# Side-chain substitutions in a minibinder against an Aspergillaceae NAD(P)-binding domain

The target was an NAD(P)-binding domain-containing protein from the fungal family Aspergillaceae, and the sequence used may represent a single domain of it.

Target sequence: MPRIPIPVILCGRTAAVGRPVSQLLLPDYEVIHFITSPESAHADLPVLLAGRDPQSATPNDIGTHNYSQPPRAVIFGRGFAPDFVQGLRKAYADRSTEPVAWVAGDPAKVPTGVPGPGYAEETVNSLKGVLAGWRGEVDDDVLLY

Starting binder, 63 residues: MKEKLLEALNILEAIIEEKPDEEMKEVYEEVKSEVEKGNLSEEEIKEYYEKIVKIFLKKGLYN

Modelled complex:
């Protein structure tokens, strides 16, 4: 009965916010790797997109570390500027053989409360909506939630 | 609204422990001190809550 979770990468600033988001993305999406800095994004994304274990020096326990299948999406929290996300997509999108969704926070959607459990629920609902509507094409722009 | 402010302080404290930042610490200590005095009006509670939200926005802490 349960679907096999779709592997994704989550990029966030803190475990305090990233952990609830990762938990709520299940069972639909499995966060295989959690990136917390621009430097780690540059180091890990090209390896991850190629379907390989990045062998990070300081792994966190938010990602499941299940690198058996390449990720189908790279999801960025609102802590990453959209221009930075676009730059990473331009640099690394061709490292995967399958299309990958690139997802960033919509700069027009400014949070009005603290990033607690309610924020995580709203965020996951928005993310699932964006990812469910994604057509799976290489030429898609960065998707906004 | 007092409950939301207390939740905000708890979240801010947890983030400071993970990624120490002097500006976040200053905001945390200021708001915590005022809450402990126990004299805040409802409007002051709202103002402090919004101050915490602004620091979360400034620091990009909405993953």
């Amino acid at each position: 009965m349960p679907r096999i979770p779709i592997p994704v990468i989550l990029c966030g600033r803190t475990a305090a916010v990233g952990r609830p988001v990762s938990q709520l993305l299940l069972p639909d999406y499995e966060v295989i790797h959690f990136i917390t800095s621009p430097e780690s994004a540059h180091a890990d994304l090209p390896v991850l997109l190629a379907g390989r274990d990045p062998q990070s020096a300081t792994p966190n326990d938010i990602g499941t570390h299940n690198y058996s299948q390449p990720p189908r999406a790279v999801i960025f929290g609102r802590g990453f500027a959209p221009d930075f996300v676009q730059g990473l997509r331009k640099a690394y999108a061709d490292r995967s053989t399958e299309p990958v969704a690139w997802v960033a926070g919509d700069p027009a959607k400014v949070p009005t409360g603290v990033p607690g459990p309610g924020y995580a629920e709203e965020t996951v609902n928005s993310l699932k909506g964006v990812l469910a509507g994604w057509r799976g094409e290489v030429d898609d722009d960065v998707l906004l939630y | 609204m007092k409950e939301k402010l207390l939740e905000a302080l708890n979240i801010l404290e947890a983030i400071i422990e993970e990624k120490p930042d002097e500006e976040m610490k200053e905001v945390y200590e200021e708001v915590k001190s005022e809450v402990e005095k126990g004299n805040l009006s409802e409007e002051e509670i709202k103002e402090y809550y919004e101050k915490i939200v602004k620091i979360f926005l400034k620091k990009g802490l909405y993953n």

The site on the target comprised the loop and helix around Arg13 to Val17, the loop at Gly77 to Gly79, and the proline-rich stretch from Pro111 to Tyr119. The binder faced it with helices 1 and 3 and its C-terminal tail. All structures and binding effects described here were computed, and none was measured. Each mutant was compared with the parent, meaning the best design up to that point. Substituted positions always belong to the binder.

## 1. Tyr62 to Met

Tyr62, in the binder's tail, was changed to Met. The tyrosine lay against target Arg78, Pro111, Gly113, Val114, Pro115 and Tyr119. Its side chain hydrogen-bonded to the Gly113 backbone, and its main chain to Tyr119 and the Arg78 backbone.

When introduced into this binder, the substitution was predicted to impair binding. The mutant could not be placed reliably on the target. A flexible methionine probably could not replace a flat ring in this proline-lined recess.

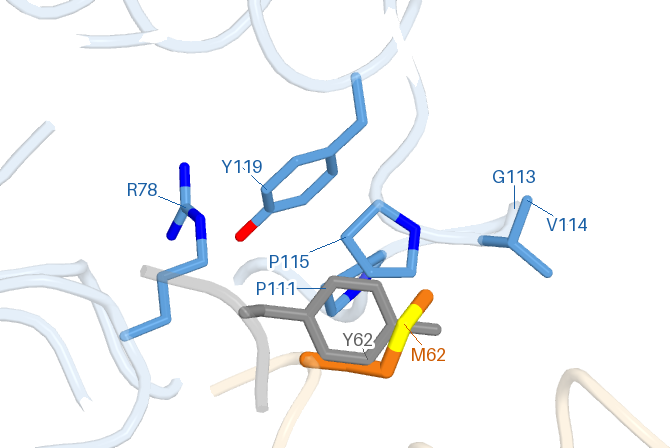
Tyr62 to Met, with the old side chain in gray, the new one in orange, and target Arg78, Pro111, Gly113, Val114, Pro115 and Tyr119 in blue. Only one of the repeated predictions is pictured each time, with dashes for its possible hydrogen bonds; the description keeps to bonds found in a majority of the models.

## 2. Phe56 to Tyr, Tyr62 to Val and Asn63 to Thr

This mutant combined Phe56 to Tyr in helix 3 with Tyr62 to Val and Asn63 to Thr in the tail. Phe56 had rested on target Val114 and Pro115, Tyr62 had filled the recess between Arg78 and Pro115, and Asn63 had touched Val17.

Engineered into the parent, the substitutions loosened predicted binding, and no dependable binding mode emerged. Loss of the ring at 62 was a plausible cause, although the three effects could not be separated.

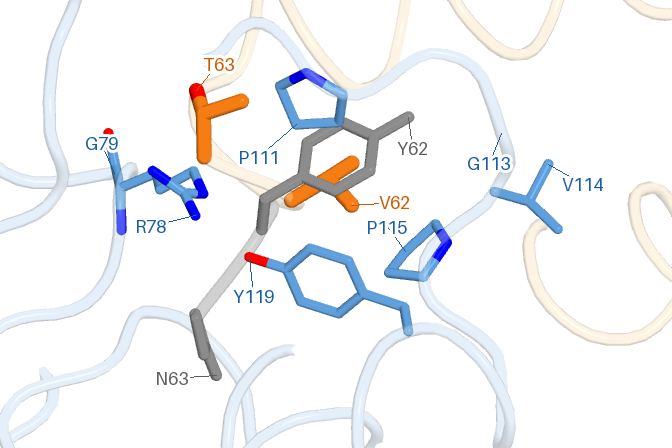
Asn63 to Thr and Tyr62 to Val, overlaid on the parent's pose, near target Arg78, Gly79, Pro111, Gly113 to Pro115 and Tyr119.

## 3. Tyr62 to Leu

Tyr62 alone was changed to Leu, replacing the ring that lay among target Arg78, Pro111, Pro115 and Tyr119 with a branched aliphatic group.

The binder bearing Leu62 was expected to stick to the target less well than the parent. Its position on the target was uncertain. Together with the methionine result, this suggested that hydrophobicity alone was insufficient here.

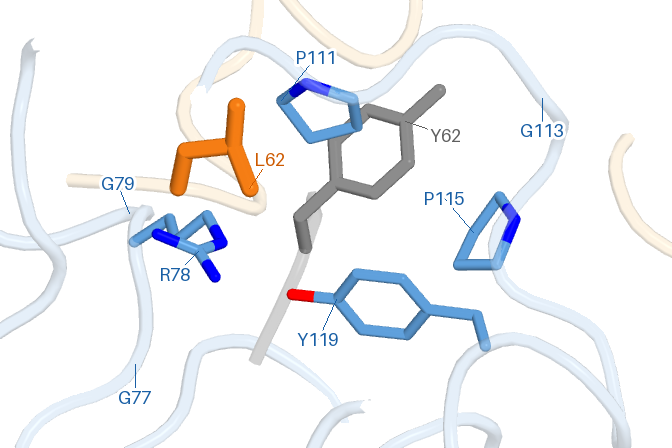
Tyr62 to Leu, overlaid on the parent's pose, near target Gly77 to Gly79, Pro111, Gly113, Pro115 and Tyr119.

## 4. Tyr62 to Phe

Changing Tyr62 to Phe removed only the hydroxyl group, which had hydrogen-bonded to the backbone of target Gly113.

In the predictions, this mutant performed like the parent, and Tyr62 was retained. Phe62 kept the same packing partners and the main-chain bond to Arg78, but lost the bonds to Gly113 and Tyr119. The ring therefore appeared to matter more than the hydroxyl, consistent with the way aromatic faces stack against proline and arginine.

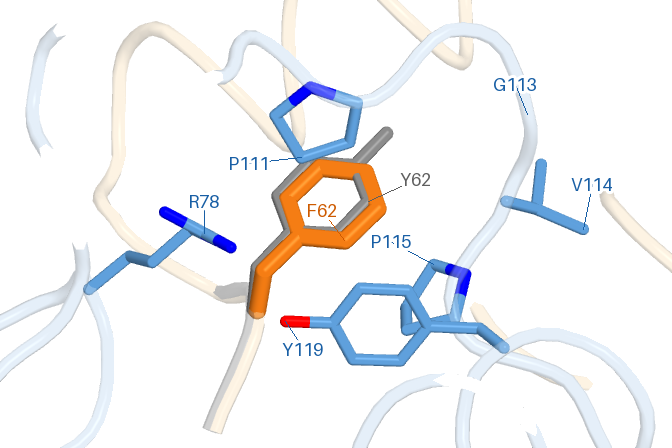
Tyr62 to Phe beside target Arg78, Pro111, Gly113, Val114, Pro115 and Tyr119.

## 5. Asn63 to Ile

The binder's terminal residue, Asn63, was changed to Ile. The asparagine had packed only against target Val17.

Computed binding improved greatly, and this mutant became the parent. Ile63 reached into a pocket formed by target Leu10, Gly12, Val17, Val21 and Gly77, and made a main-chain hydrogen bond with Arg13. Burying a hydrocarbon side chain in this nonpolar pocket, which offered little to an amide, probably anchored the tail.

Elsewhere, binder Gly60 gained a main-chain bond with target Gly79, and binder Glu7 met Val114 while Tyr62 lost contact with it. Binder Lys19 also came close to the like charge of target Arg13.

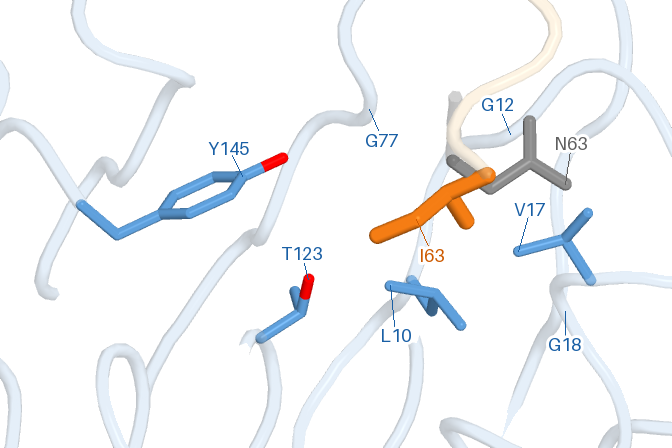
Asn63 to Ile among target Leu10, Gly12, Val17, Gly18, Gly77, Thr123 and Tyr145.

## 6. Ile11 to Asp

Ile11, in helix 1, was changed to Asp. The isoleucine had packed against target Val114 and Pro115.

When introduced into the parent, Asp11 severely impaired predicted binding, leaving no credible pose. A carboxylate is costly to strip of water, and this nonpolar patch probably offered nothing in compensation.

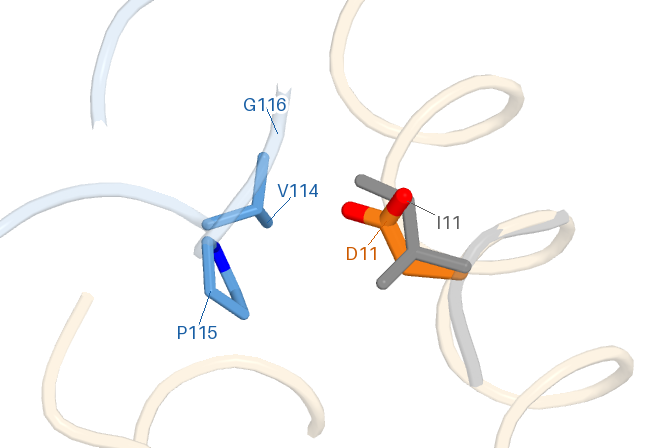
Ile11 to Asp, overlaid on the parent's pose, near target Val114, Pro115 and Gly116.

## 7. Ala8 to Tyr, Leu61 to Asn and Tyr62 to His

Ala8 to Tyr in helix 1 was combined with Leu61 to Asn and Tyr62 to His in the tail. Ala8 had grazed target Val114, and Leu61 had lightly touched Arg13, Thr14, Val17 and Pro115. Tyr62 had occupied its recess beside Pro111 and Tyr119.

Engineered into the parent, these substitutions sharply weakened modelled binding, and the complex could not be assigned a reliable structure. Crowding at position 8 or a more polar tail could each have contributed.

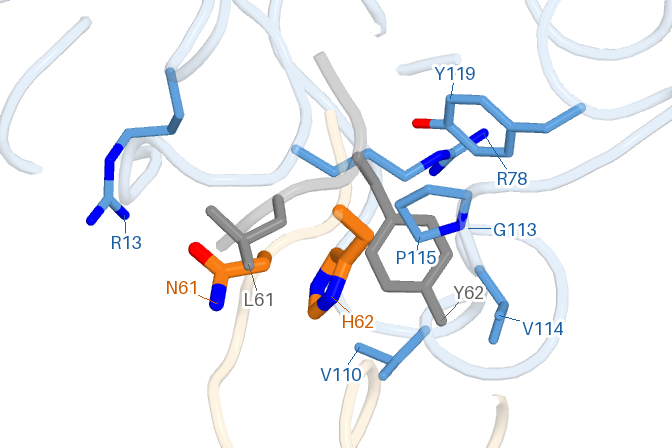
Tyr62 to His and Leu61 to Asn near target Arg13, Arg78, Val110, Gly113 to Pro115 and Tyr119.

## 8. Val53 to Leu, Leu57 to Trp and Ile63 to Met

This mutant carried Val53 to Leu and Leu57 to Trp in helix 3, plus Ile63 to Met. Val53 had contacted target Gly113, Leu57 had contacted Val110 and Pro111, and Ile63 had sat in the pocket by Leu10.

The mutant was predicted to stick to the target worse than the parent. Leu53 added contact with Val114 and Trp57 kept the same partners, while Met63 stayed in the pocket but lost Gly12. The hydrogen bonds from binder Tyr49 to target Val114 and from binder Gly60 to target Gly79 disappeared. The new side chains may have disturbed the fit, but none could be singled out.

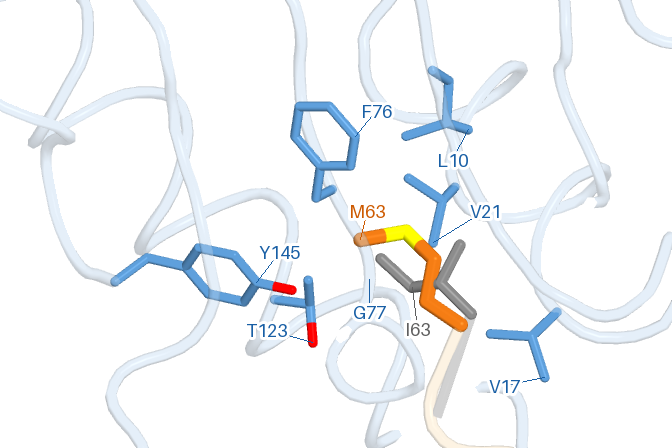
Ile63 to Met among target Leu10, Val17, Val21, Phe76, Gly77, Thr123 and Tyr145.

## 9. Val53 to Phe

Val53 alone was changed to Phe. From helix 3, the valine had reached only target Gly113.

The binder bearing Phe53 outperformed the parent in the predictions and replaced it. The ring spread across Pro111, Thr112 and Gly113, probably profiting from the flat backbone surface that a glycine leaves exposed. In helix 1, Ala8 gained packing on target Val114, whereas Glu7 lost it and Ile11 drew away from Val114 and Pro115.

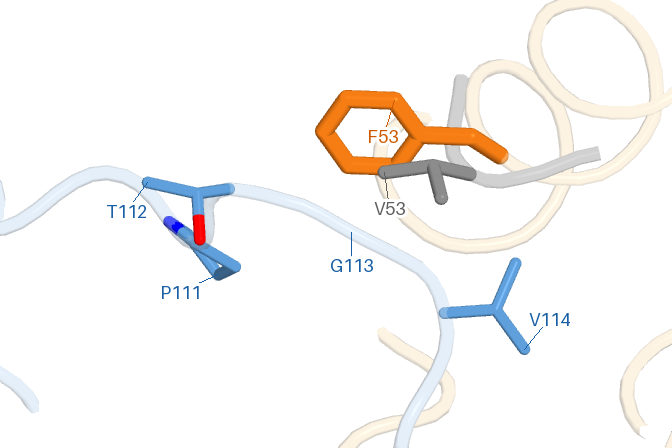
Val53 to Phe against target Pro111, Thr112, Gly113 and Val114.

## 10. Glu18 to Thr

Glu18, in helix 1, was changed to Thr. The glutamate had packed on target Thr14 and Ala15 and hydrogen-bonded to the Ala15 backbone.

Predicted binding deteriorated. Thr18 only brushed Ala15, and the hydrogen bond was gone. Backbone amides at the start of a helix, as here on the target, are good partners for a carboxylate, and threonine probably lacked both the reach and the charge to engage them.

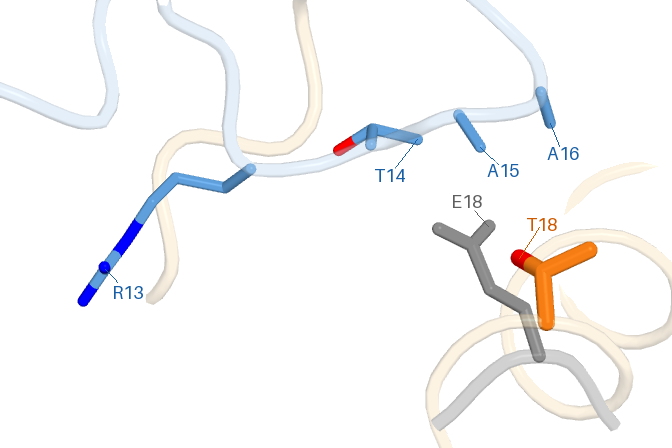
Glu18 to Thr near target Arg13, Thr14, Ala15 and Ala16.

## 11. Ala8 to Phe, Glu18 to Gln and Tyr62 to Phe

Ala8 to Phe, Glu18 to Gln and Tyr62 to Phe were made together. Ala8 had packed on target Val114, Glu18 had bonded to the Ala15 backbone, and Tyr62 had bonded to Gly113 from its recess.

When introduced into the parent, the combination was computed to impair binding heavily, and no trustworthy pose was found. Phe62 alone had been tolerated in an earlier parent, so bulk at 8 or loss of charge at 18 seemed likelier causes. Neither was tested separately.

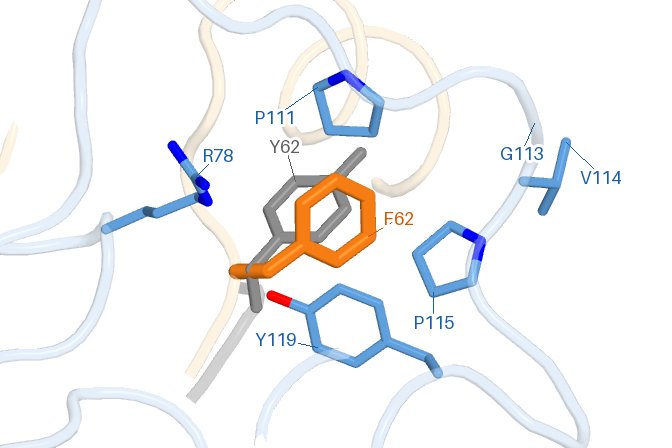
Tyr62 to Phe near target Arg78, Pro111, Gly113, Val114, Pro115 and Tyr119.

## 12. Ile11 to Val

Ile11, by now only in marginal contact with target Val114 and Pro115, was shortened to Val.

Engineered into the parent, this substitution loosened predicted binding. Val11 kept only a faint contact with Pro115, suggesting that the shorter side chain widened an existing gap.

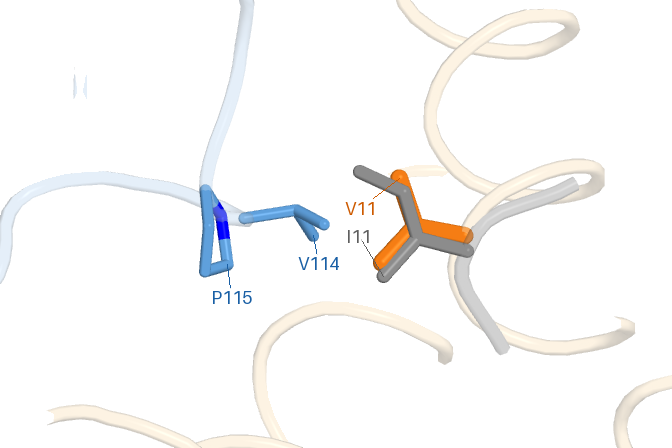
Ile11 to Val opposite target Val114 and Pro115.

## 13. Phe53 to Ala

Phe53, which covered target Pro111, Thr112 and Gly113, was changed to Ala.

The binder bearing Ala53 was expected to stick far less well than the parent. The methyl group reached only Gly113, and a regained contact between binder Leu57 and target Val110 did not compensate. This supported the inference that broad coverage of the loop mattered.

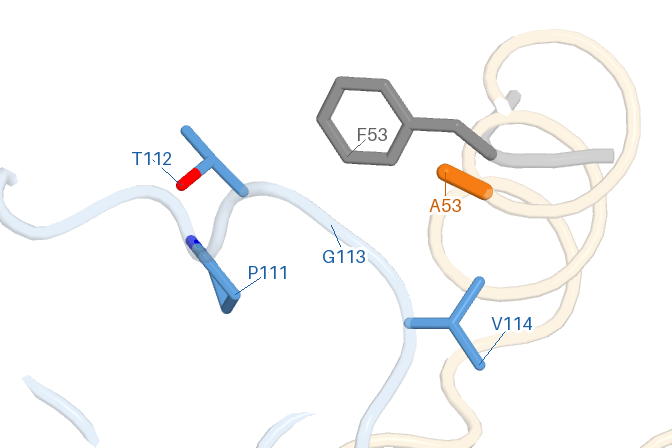
Phe53 to Ala against target Pro111, Thr112, Gly113 and Val114.

## 14. Ile11 to Leu

Ile11, which just grazed target Val114 and Pro115, was changed to its isomer Leu.

This mutant was predicted to outperform the parent and was carried forward. Leu11 packed against Pro115. Leucine branches farther from the backbone than isoleucine or valine, which probably placed its nonpolar bulk nearer the proline. Its greater helix propensity may also have helped.

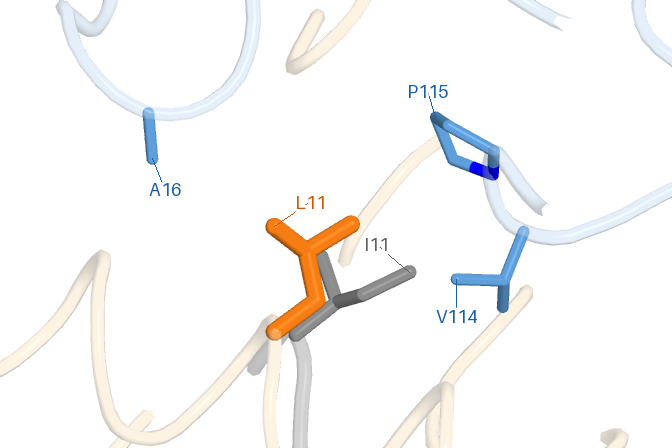
Ile11 to Leu near target Ala16, Val114 and Pro115.

## 15. Ile16 to Val, Lys19 to Ile and Lys59 to Phe

This mutant combined Ile16 to Val in helix 1, Lys19 to Ile in the following loop and Lys59 to Phe in helix 3. Ile16 had made no persistent target contact. Lys19 had hydrogen-bonded to the backbones of target Arg13 and Thr36, and Lys59 had lightly touched Arg13.

Modelled binding improved, and the mutant became the parent. Val16 remained off the interface, Ile19 skimmed Arg13 and Thr14, and Phe59 skimmed Arg13. Binder Ile15 gained packing on target Ala16, while Glu18 exchanged a hydrogen bond to the Ala16 backbone for one to Thr14. Removing positive charge near Arg13 may have relieved repulsion, but no single substitution could be credited.

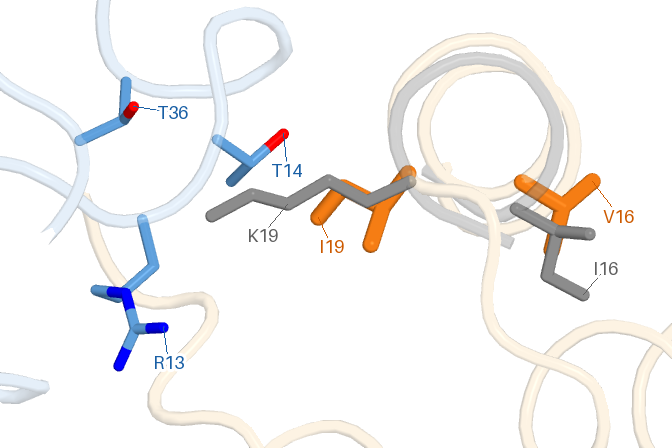
Lys19 to Ile and Ile16 to Val, shown with target Arg13, Thr14 and Thr36.

## 16. Phe53 to Tyr

Phe53 was changed to Tyr, adding a hydroxyl to the ring lying on target Pro111, Thr112 and Gly113.

When introduced into the parent, Tyr53 had essentially no effect on predicted binding, and Phe53 was kept. The tyrosine preserved the packing and added a hydrogen bond to the Pro111 backbone. That bond may have merely repaid the cost of displacing water.

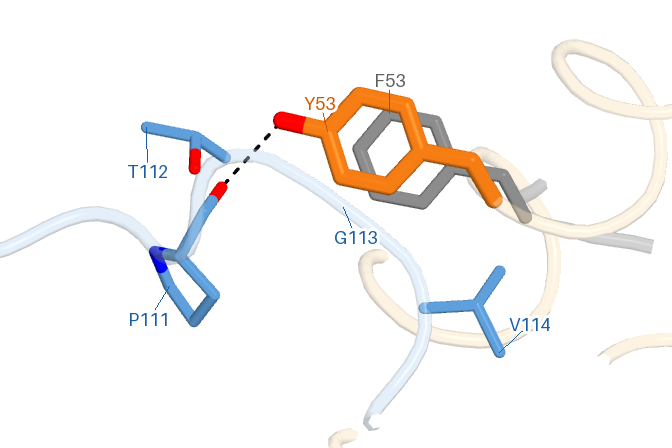
Phe53 to Tyr against target Pro111, Thr112, Gly113 and Val114.

## Final design and requirements of the target

The best design was mutant 15, which differed from the start by Ile11 to Leu, Ile16 to Val, Lys19 to Ile, Val53 to Phe, Lys59 to Phe and Asn63 to Ile. It was predicted to bind far better than the starting binder, with a confidently modelled interface.

Final sequence: MKEKLLEALNLLEAIVEEIPDEEMKEVYEEVKSEVEKGNLSEEEIKEYYEKIFKIFLKFGLYI

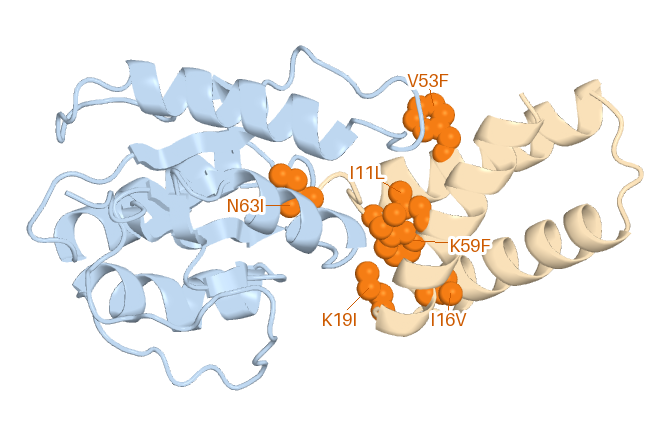
The final complex, with the target in pale blue, the binder in pale orange and the side chains that differ from the start as orange spheres.

The predictions favored a binder anchored by its tail, with Ile63 in the nonpolar pocket at target Leu10 and Val17, and Tyr or Phe at 62 between target Arg78 and the proline-rich loop. That loop was best covered by an aromatic ring at 53 and by leucine at 11. Binder Ala8, Tyr49, Phe56 and Leu57 also packed on it, although none was varied alone. Across the site, the long acidic Glu18 was favored against target Thr14 and Ala15.

The predictions disfavored aliphatic replacements at 62, asparagine at 63, small residues at 53, a charged or shortened residue at 11, and a short side chain at 18. Bulky rings at 8 and lysines near target Arg13 also seemed best avoided, though that evidence came only from combined substitutions. Hydroxyl groups on the rings at 53 and 62 made little predicted difference, suggesting that the proline-rich loop chiefly rewarded well-fitted nonpolar surface.